How does a nanobody grip a surface that is both greasy and charged? This site, on a transcriptional regulator from Halorhodospira, mixes tyrosine rings and aliphatic side chains with arginines, a lysine and a histidine. A binder has to cover the nonpolar parts while leaving the polar groups with partners or access to water.

Target sequence: MDLRAWVYGQDEPVRTTLARLAREIGVSVSAVKHWMYGIRRVSAERCRVIERLTSGAVTAEELRPDVFTSPHRSEAAKEGGVAQR

Starting nanobody: EVQLVESGGGLVQAGESLRLSCAASGSISDLEMMGWYRQPPGKQREGVAAIFDDGDIAYAESVKGRFAISKANAKNTVYLQMNSLRPEDTAVYYCKVANFYDGYWGQGTQVTVSS

The two are predicted to dock like this:
């Protein structure tokens, strides 16, 4: 799910959720807002932190598909070049 | 009911400038954000620039230093000044306004930058 949908889906005030995320990640509330509205990209390192903090609801692949869908990394994980195919 | 009217798109040469405007009307209160997004041909919509209710401004990395967002004091109107345009800036540009509860999109305006 996208980060904005996750933030608004929490059973708490949005400002509380934003402040908690910002504190746990070590960034400003503004930085989280810039990510939430899709204006700035989340760094690859922070994508994994956000995925962990959202219990897997917001995935690194969702935040940065250009980084976490790399064919080289994906192929390595799947044992690319499967000889029997 | 919220309506957004975008204008200012068109065809320009690389290196030229355009200014987009977006006027928001209707029952709009407590806006947190006004901003611009774009959808290049065959690609997903991406963020370009936003101005927030506290005066914070954000730009996508690809446009920082070339584009400037601003808003009119009297009305819910947001502008995007686009300088030093490049062919890769070719896209449909959408205005968005949002508060914590709702988000509203314009119909989009085409910007085409030829080499």
């Amino acid at each position: 799910m996208d980060l904005r949908a996750w933030v608004y889906g929490q059973d708490e005030p949005v400002r509380t959720t934003l402040a908690r995320l910002a504190r746990e990640i070590g960034v400003s509330v503004s930085a989280v807002k810039h990510w939430m509205y899709g204006i700035r990209r989340v760094s690859a390192e922070r994508c994994r932190v956000i995925e962990r903090l959202t219990s897997g609801a917001v995935t690194a692949e969702e935040l940065r598909p250009d980084v976490f869908t790399s064919p080289h990394r994906s192929e390595a994980a799947k044992e690319g070049g499967v000889a029997q195919r | 009911e919220v309506q957004l009217v975008e204008s200012g798109g068109g065809l320009v040469q690389a290196g030229e400038s355009l200014r987009l405007s977006c006027a928001a009307s209707g029952s709009i209160s407590d806006l947190e954000m006004m901003g611009w997004y774009r959808q290049p041909p065959g690609k997903q919509r991406e963020g370009v620039a936003a101005i927030f209710d506290d005066g914070d401004i954000a730009y996508a990395e690809s446009v920082k230093g070339r584009f400037a967002i601003s808003k009119a004091n009297a009305k819910n109107t947001v502008y995007l000044q686009m300088n030093s345009l490049r062919p890769e800036d070719t896209a449909v540009y959408y205005c968005k306004v949002a508060n914590f509860y709702d988000g509203y999109w314009g119909q989009g305006t085409q910007v085409t930058v030829s080499s």

All structures and binding effects here are computed predictions, not laboratory measurements. Residues are numbered sequentially along each chain, without an antibody numbering scheme.

At the start, the binder's E32, M33 and F52 surround the target's helical Y37, with F52 also lying against target K33 and H34. Binder A50, A58 and the nanobody's own framework Y37 meet the target's loop residue I39. Binder D54 and E61 form salt bridges with target K33 and R40, respectively, while CDR3 reaches target R4 and Y8. Each variant is built on the best design so far, the template, and compared with it.

Predicted affinity for the target after I28T is essentially unchanged. Neither isoleucine nor the smaller, more polar threonine makes a lasting target contact from this CDR1 position. The starting design remains the template.

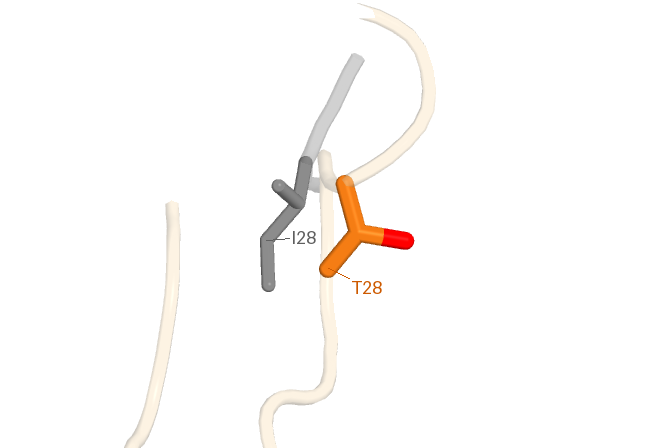
I28T, with the old binder laid onto the new pose, the old side chain gray and the new one orange; target residues, blue in close-ups, are too distant to appear. Throughout, dashed lines are the polar contacts of just the one model drawn; a bond that most other predictions lack is treated as absent in the text.

M33Y with F100D leaves modelled affinity far below the template's. Binder M33 in CDR1 had rested on target Y37, and F100 in CDR3 on target Y8, but the variant cannot be placed reliably. A bulky ring may crowd the first contact, and a carboxylate would remove nonpolar cover from the second. This pair alone cannot apportion the blame.

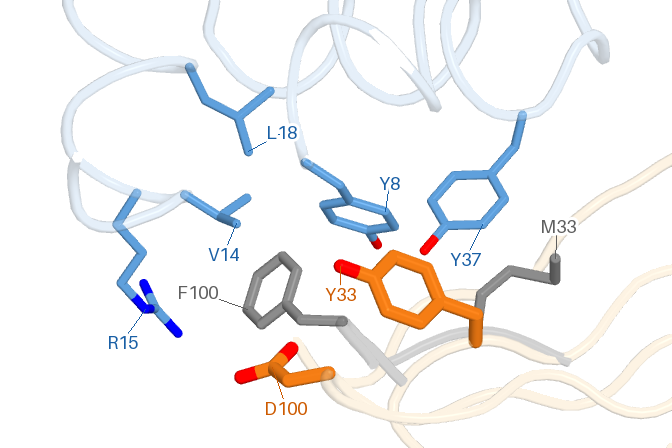
M33Y and F100D laid onto the earlier pose, with target Y8, V14, R15, L18 and Y37.

N99D makes no real difference to predicted binding. This CDR3 residue hydrogen bonds to target R4 through backbone, and the bond survives the change to aspartate. The added negative charge finds no salt bridge, and the mutation is not kept.

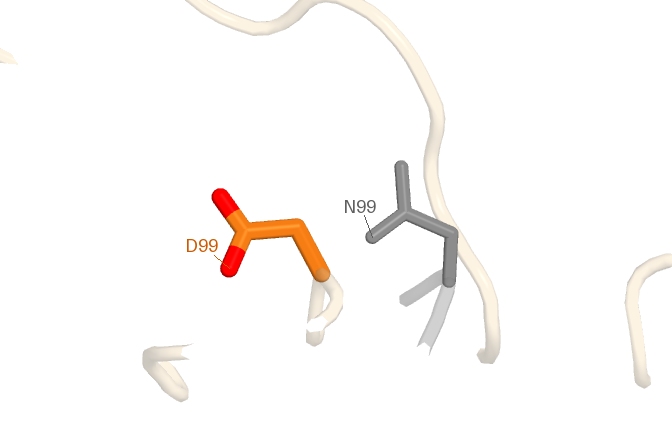
N99D, with no target residue near enough to be drawn.

In the A50F variant, recognition of the target is predicted to be poorer than in the template. The alanine's methyl group in CDR2 sits against target I39, whereas phenylalanine yields no dependable pose. The likely reason is that a spot suited to a methyl has little room for a ring.

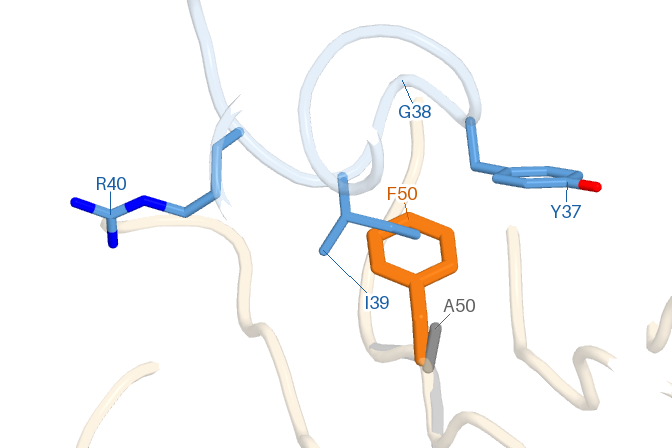
A50F laid onto the earlier pose, beside target Y37, G38, I39 and R40.

Computed affinity after M33W and F52L is sharply reduced. Both original residues touch target Y37, and F52 in CDR2 also spans target K33 and H34. The new binding geometry is uncertain. Tryptophan may be too large, leucine may be a poor substitute for a flat ring, or both.

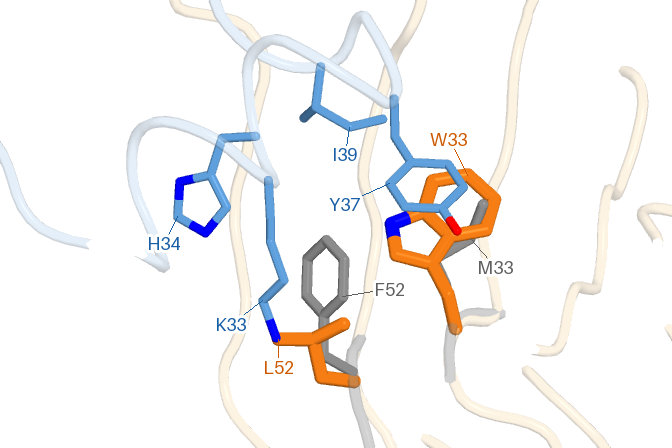
M33W and F52L laid onto the earlier pose, with target K33, H34, Y37 and I39.

With F52R, expected affinity falls below the template's. The phenyl ring that covered target K33, H34 and Y37 is gone, and no convincing pose emerges. Arginine would bring a positive charge close to the target's lysine, plausibly adding repulsion to the loss of aromatic packing.

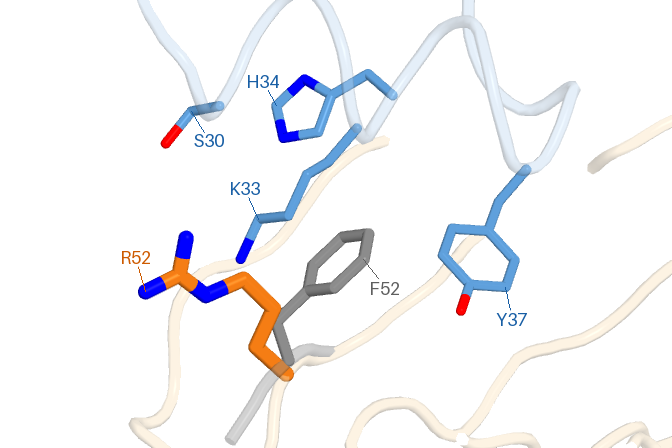
F52R laid onto the earlier pose, near target S30, K33, H34 and Y37.

F100L makes modelled binding neither stronger nor weaker. Phenylalanine leans on target Y8, while leucine settles against target V14 instead. One hydrophobic contact seems to stand in for another, so a ring appears optional here. The template keeps F100.

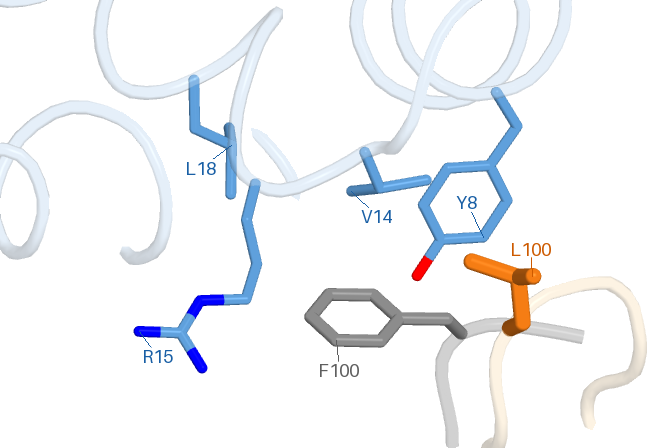
F100L among target Y8, V14, R15 and L18.

In the D102G variant, predicted recognition improves over the template. The CDR3 aspartate only grazes target R4, and glycine has no persistent contact. Elsewhere, binder A98 gains packing against target Y37, while binder E32 loses its packing on that ring and framework G47 loses its backbone hydrogen bond to target G38. Glycine's flexibility may let the loop settle differently. This variant becomes the template.

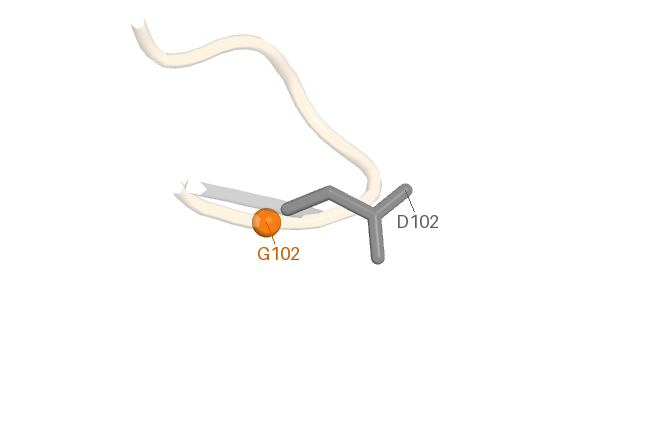
D102G, with the old binder laid onto the new pose and no target residue close enough to draw.

Affinity for the target after M33L is predicted to drop. Leucine lies against target Y37 just as methionine does, so the contacts alone do not explain the loss. Perhaps the slender, flexible methionine follows the ring's surface better than a branched side chain can.

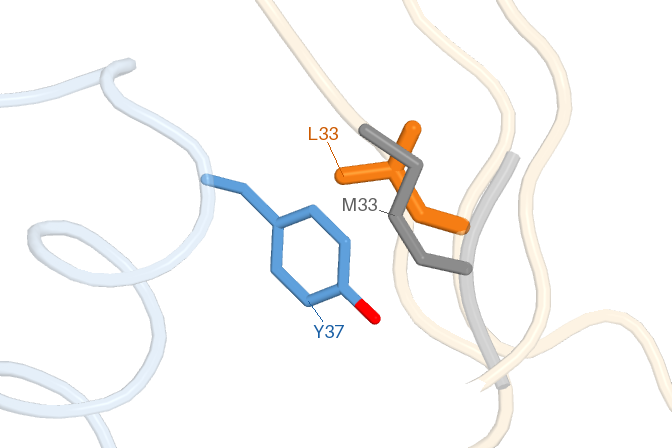
M33L beside target Y37.

I57L retains about the same computed affinity as the template. Either isomer only brushes target H34 from this CDR2 position. Binder E32 regains its packing against target Y37, but with no evident net benefit, and the template stays as it is.

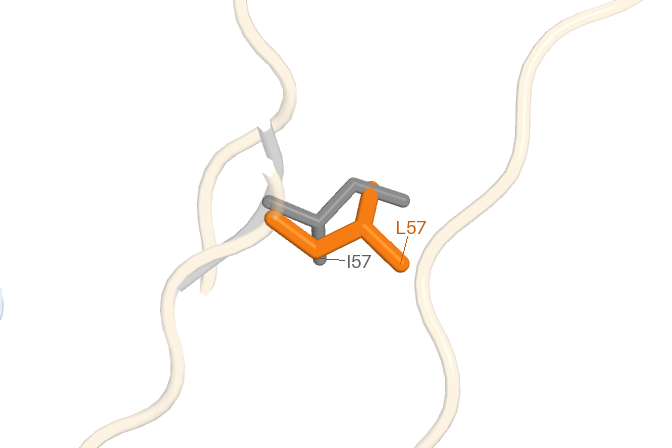
I57L, with no target residue within drawing distance.

A98M makes little difference to expected binding. Methionine preserves this CDR3 position's contact with target Y37 and extends to target R4. There is apparently room for a longer side chain, but the extra nonpolar contact brings no clear gain, so alanine stays.

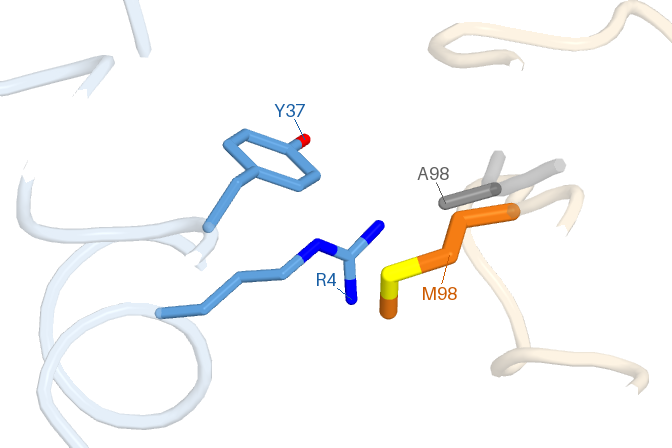
A98M with target R4 and Y37.

In the M33I variant, modelled recognition is poorer than in the template. Isoleucine still meets target Y37, but binder A98 no longer does. Branching close to the backbone may disturb the fit around that ring. Together with the leucine result, this suggests that hydrophobicity alone is not enough at position 33.

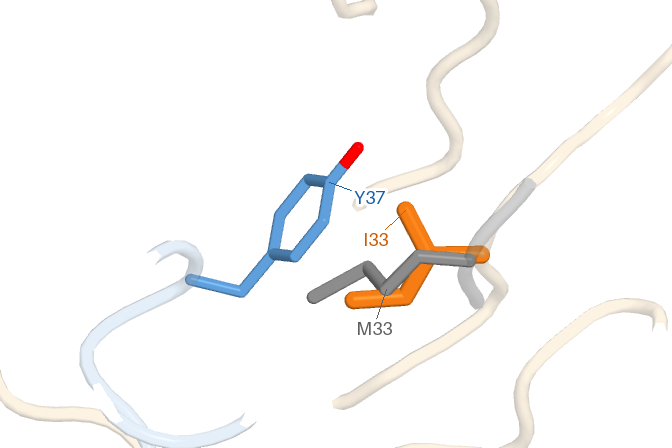
M33I next to target Y37.

Predicted affinity after D56T and N99D is reduced, and the nanobody adopts a different pose. In the template, CDR2's D56 hydrogen bonds to target S30 and H34; threonine instead bonds to and rests against target R4. Binder residue 99 loses its backbone bond to R4 and only skims target Y8 and V14. Because N99D was neutral alone, suspicion falls on D56T, although that comparison used an earlier template.

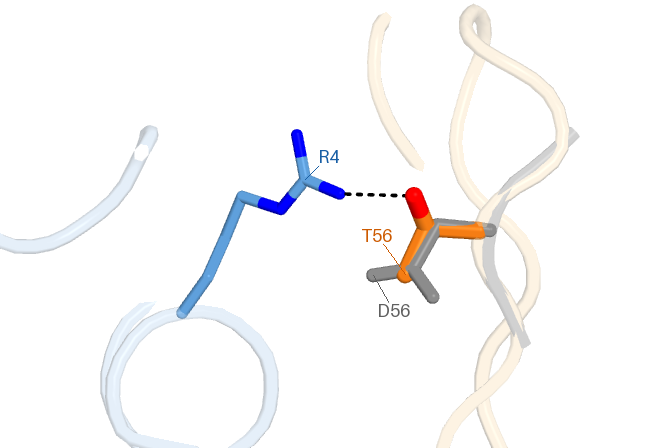
D56T with target R4, the old binder laid onto the new pose.

L31I with A98S lifts computed affinity above the template's. Neither leucine nor isoleucine at CDR1 position 31 holds a target contact, and serine at 98 touches target Y37 more lightly than alanine did. These contacts do not account for the gain. A subtle change in loop shape is possible, but neither mutation can be credited alone. Both pass into the new template.

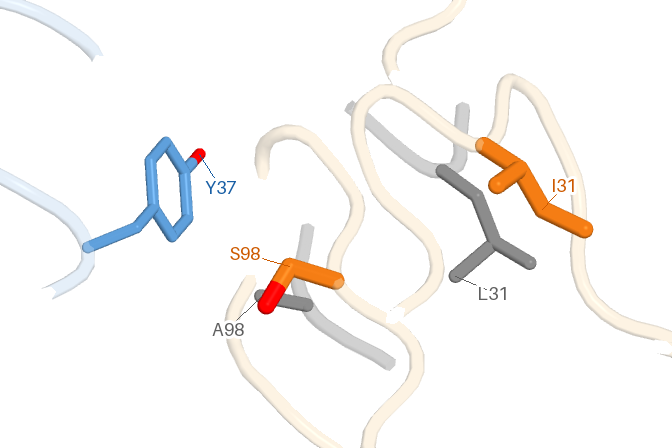
L31I and A98S, shown with target Y37.

F52V and G102W together make predicted binding much weaker, leaving no trustworthy pose. Valine is probably too short to replace the ring that spans target K33, H34 and Y37. Tryptophan, meanwhile, adds bulk where the template's glycine just grazes target R4, and may restrict the loop. Either could contribute.

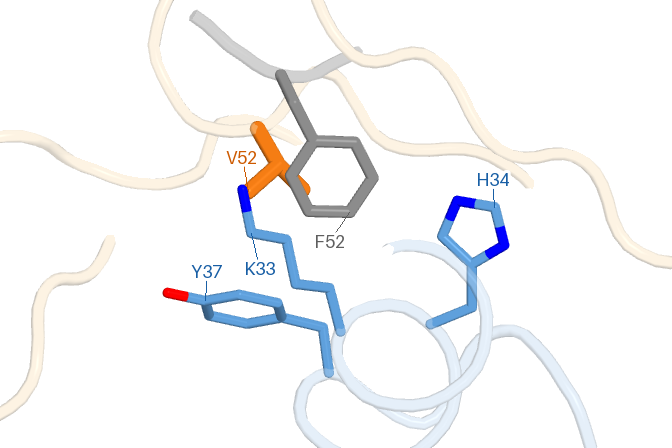
F52V with target K33, H34 and Y37.

In the M33Y variant, recognition is expected to be far poorer than in the template. Methionine's contact with target Y37 gives way to a complex with no well-defined arrangement. This time tyrosine is introduced alone, so it is sufficient to cause a large predicted loss. A rigid ring presumably fits badly where a pliable chain lay.

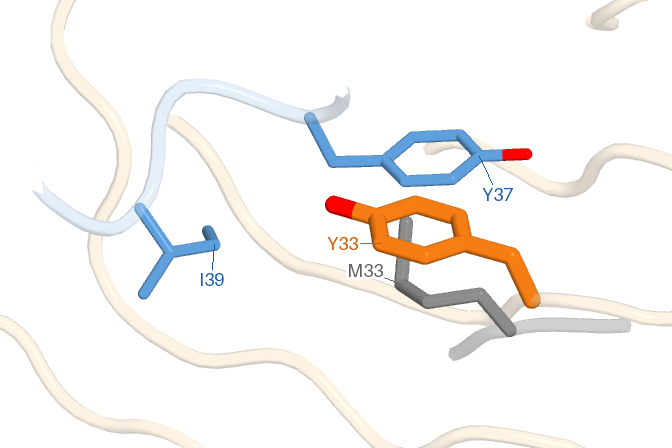
M33Y laid onto the earlier pose, near target Y37 and I39.

Modelled affinity for the target after G103Q is improved. Glycine makes no stable contact from this CDR3 position, whereas glutamine lies against target R4. Binder S98 also gains a hydrogen bond to R4, while binder E32 gives up the salt bridge it makes with that arginine in the template. Packing and hydrogen bonding from CDR3 seem to outweigh the lost charge pair, and the mutation is carried forward.

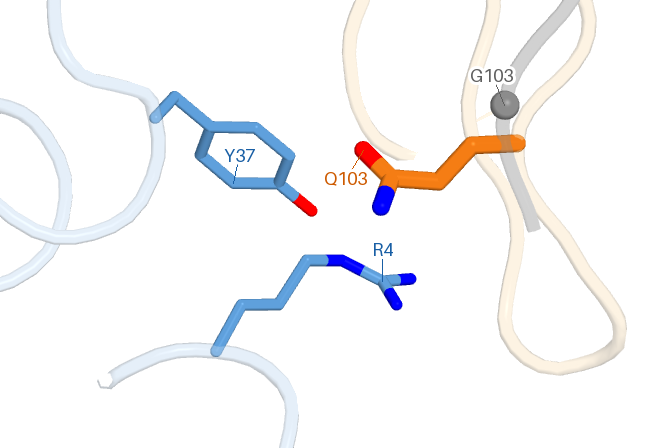
G103Q with target R4 and Y37.

F52Y with Q103F leaves predicted affinity greatly diminished versus the template, and the pose changes. Binder residue 52 leaves target K33, H34 and Y37 for R4 and Y8, while residue 103 moves from target R4 to D11, E12 and P13. The added hydroxyl may be hard to accommodate, or phenylalanine may suit the arginine's surroundings poorly; the two effects cannot be separated. Neither mutation is kept.

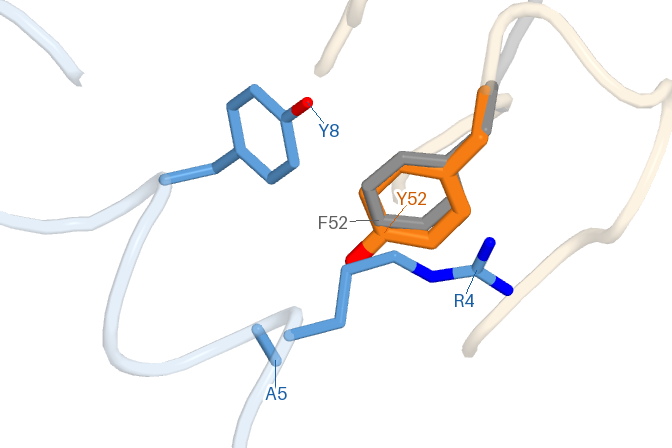
F52Y with target R4, A5 and Y8, the old binder laid onto the new pose.

The best design overall carries L31I, A98S, D102G and G103Q. It is predicted to bind far better than the starting nanobody, and its interface is modelled with confidence.

Final sequence: EVQLVESGGGLVQAGESLRLSCAASGSISDIEMMGWYRQPPGKQREGVAAIFDDGDIAYAESVKGRFAISKANAKNTVYLQMNSLRPEDTAVYYCKVSNFYGQYWGQGTQVTVSS

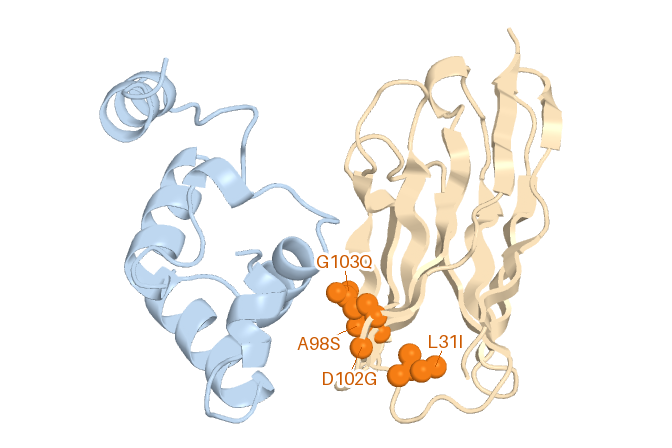
The whole final complex, with the target pale blue, the binder pale orange and side chains that differ from the start as orange spheres.

What the predictions favor is a closely fitted nonpolar core around target Y37 and I39. Binder position 33 does best with flexible methionine, since branched replacements lose ground and tyrosine loses much more. Position 52 favors phenylalanine across target K33, H34 and Y37: every variant that changes it fares worse, though only arginine is tried alone. Position 50 prefers small alanine to a ring, and covers target I39 alongside binder A58 and Y37.

Around that core, the favored design supplies polar partners. Binder D54 and E61 pair with target K33 and R40, D56 hydrogen bonds to target S30 and H34, and Y59 makes a backbone bond to R40. Target R4 is held by binder S98, Q103 and a backbone bond involving N99, with S98 also bonding to target Y37. Target Y8 meets binder E32 and F100, though leucine serves about as well at 100, and glycine is preferred to aspartate at 102.

The predictions therefore argue against branching or rings at binder position 33, bulk at 50, positive charge at 52 and, more tentatively, giving up the aspartate at 56. They favor leaving that core intact and refining the CDR3 residues near target R4 and Y37.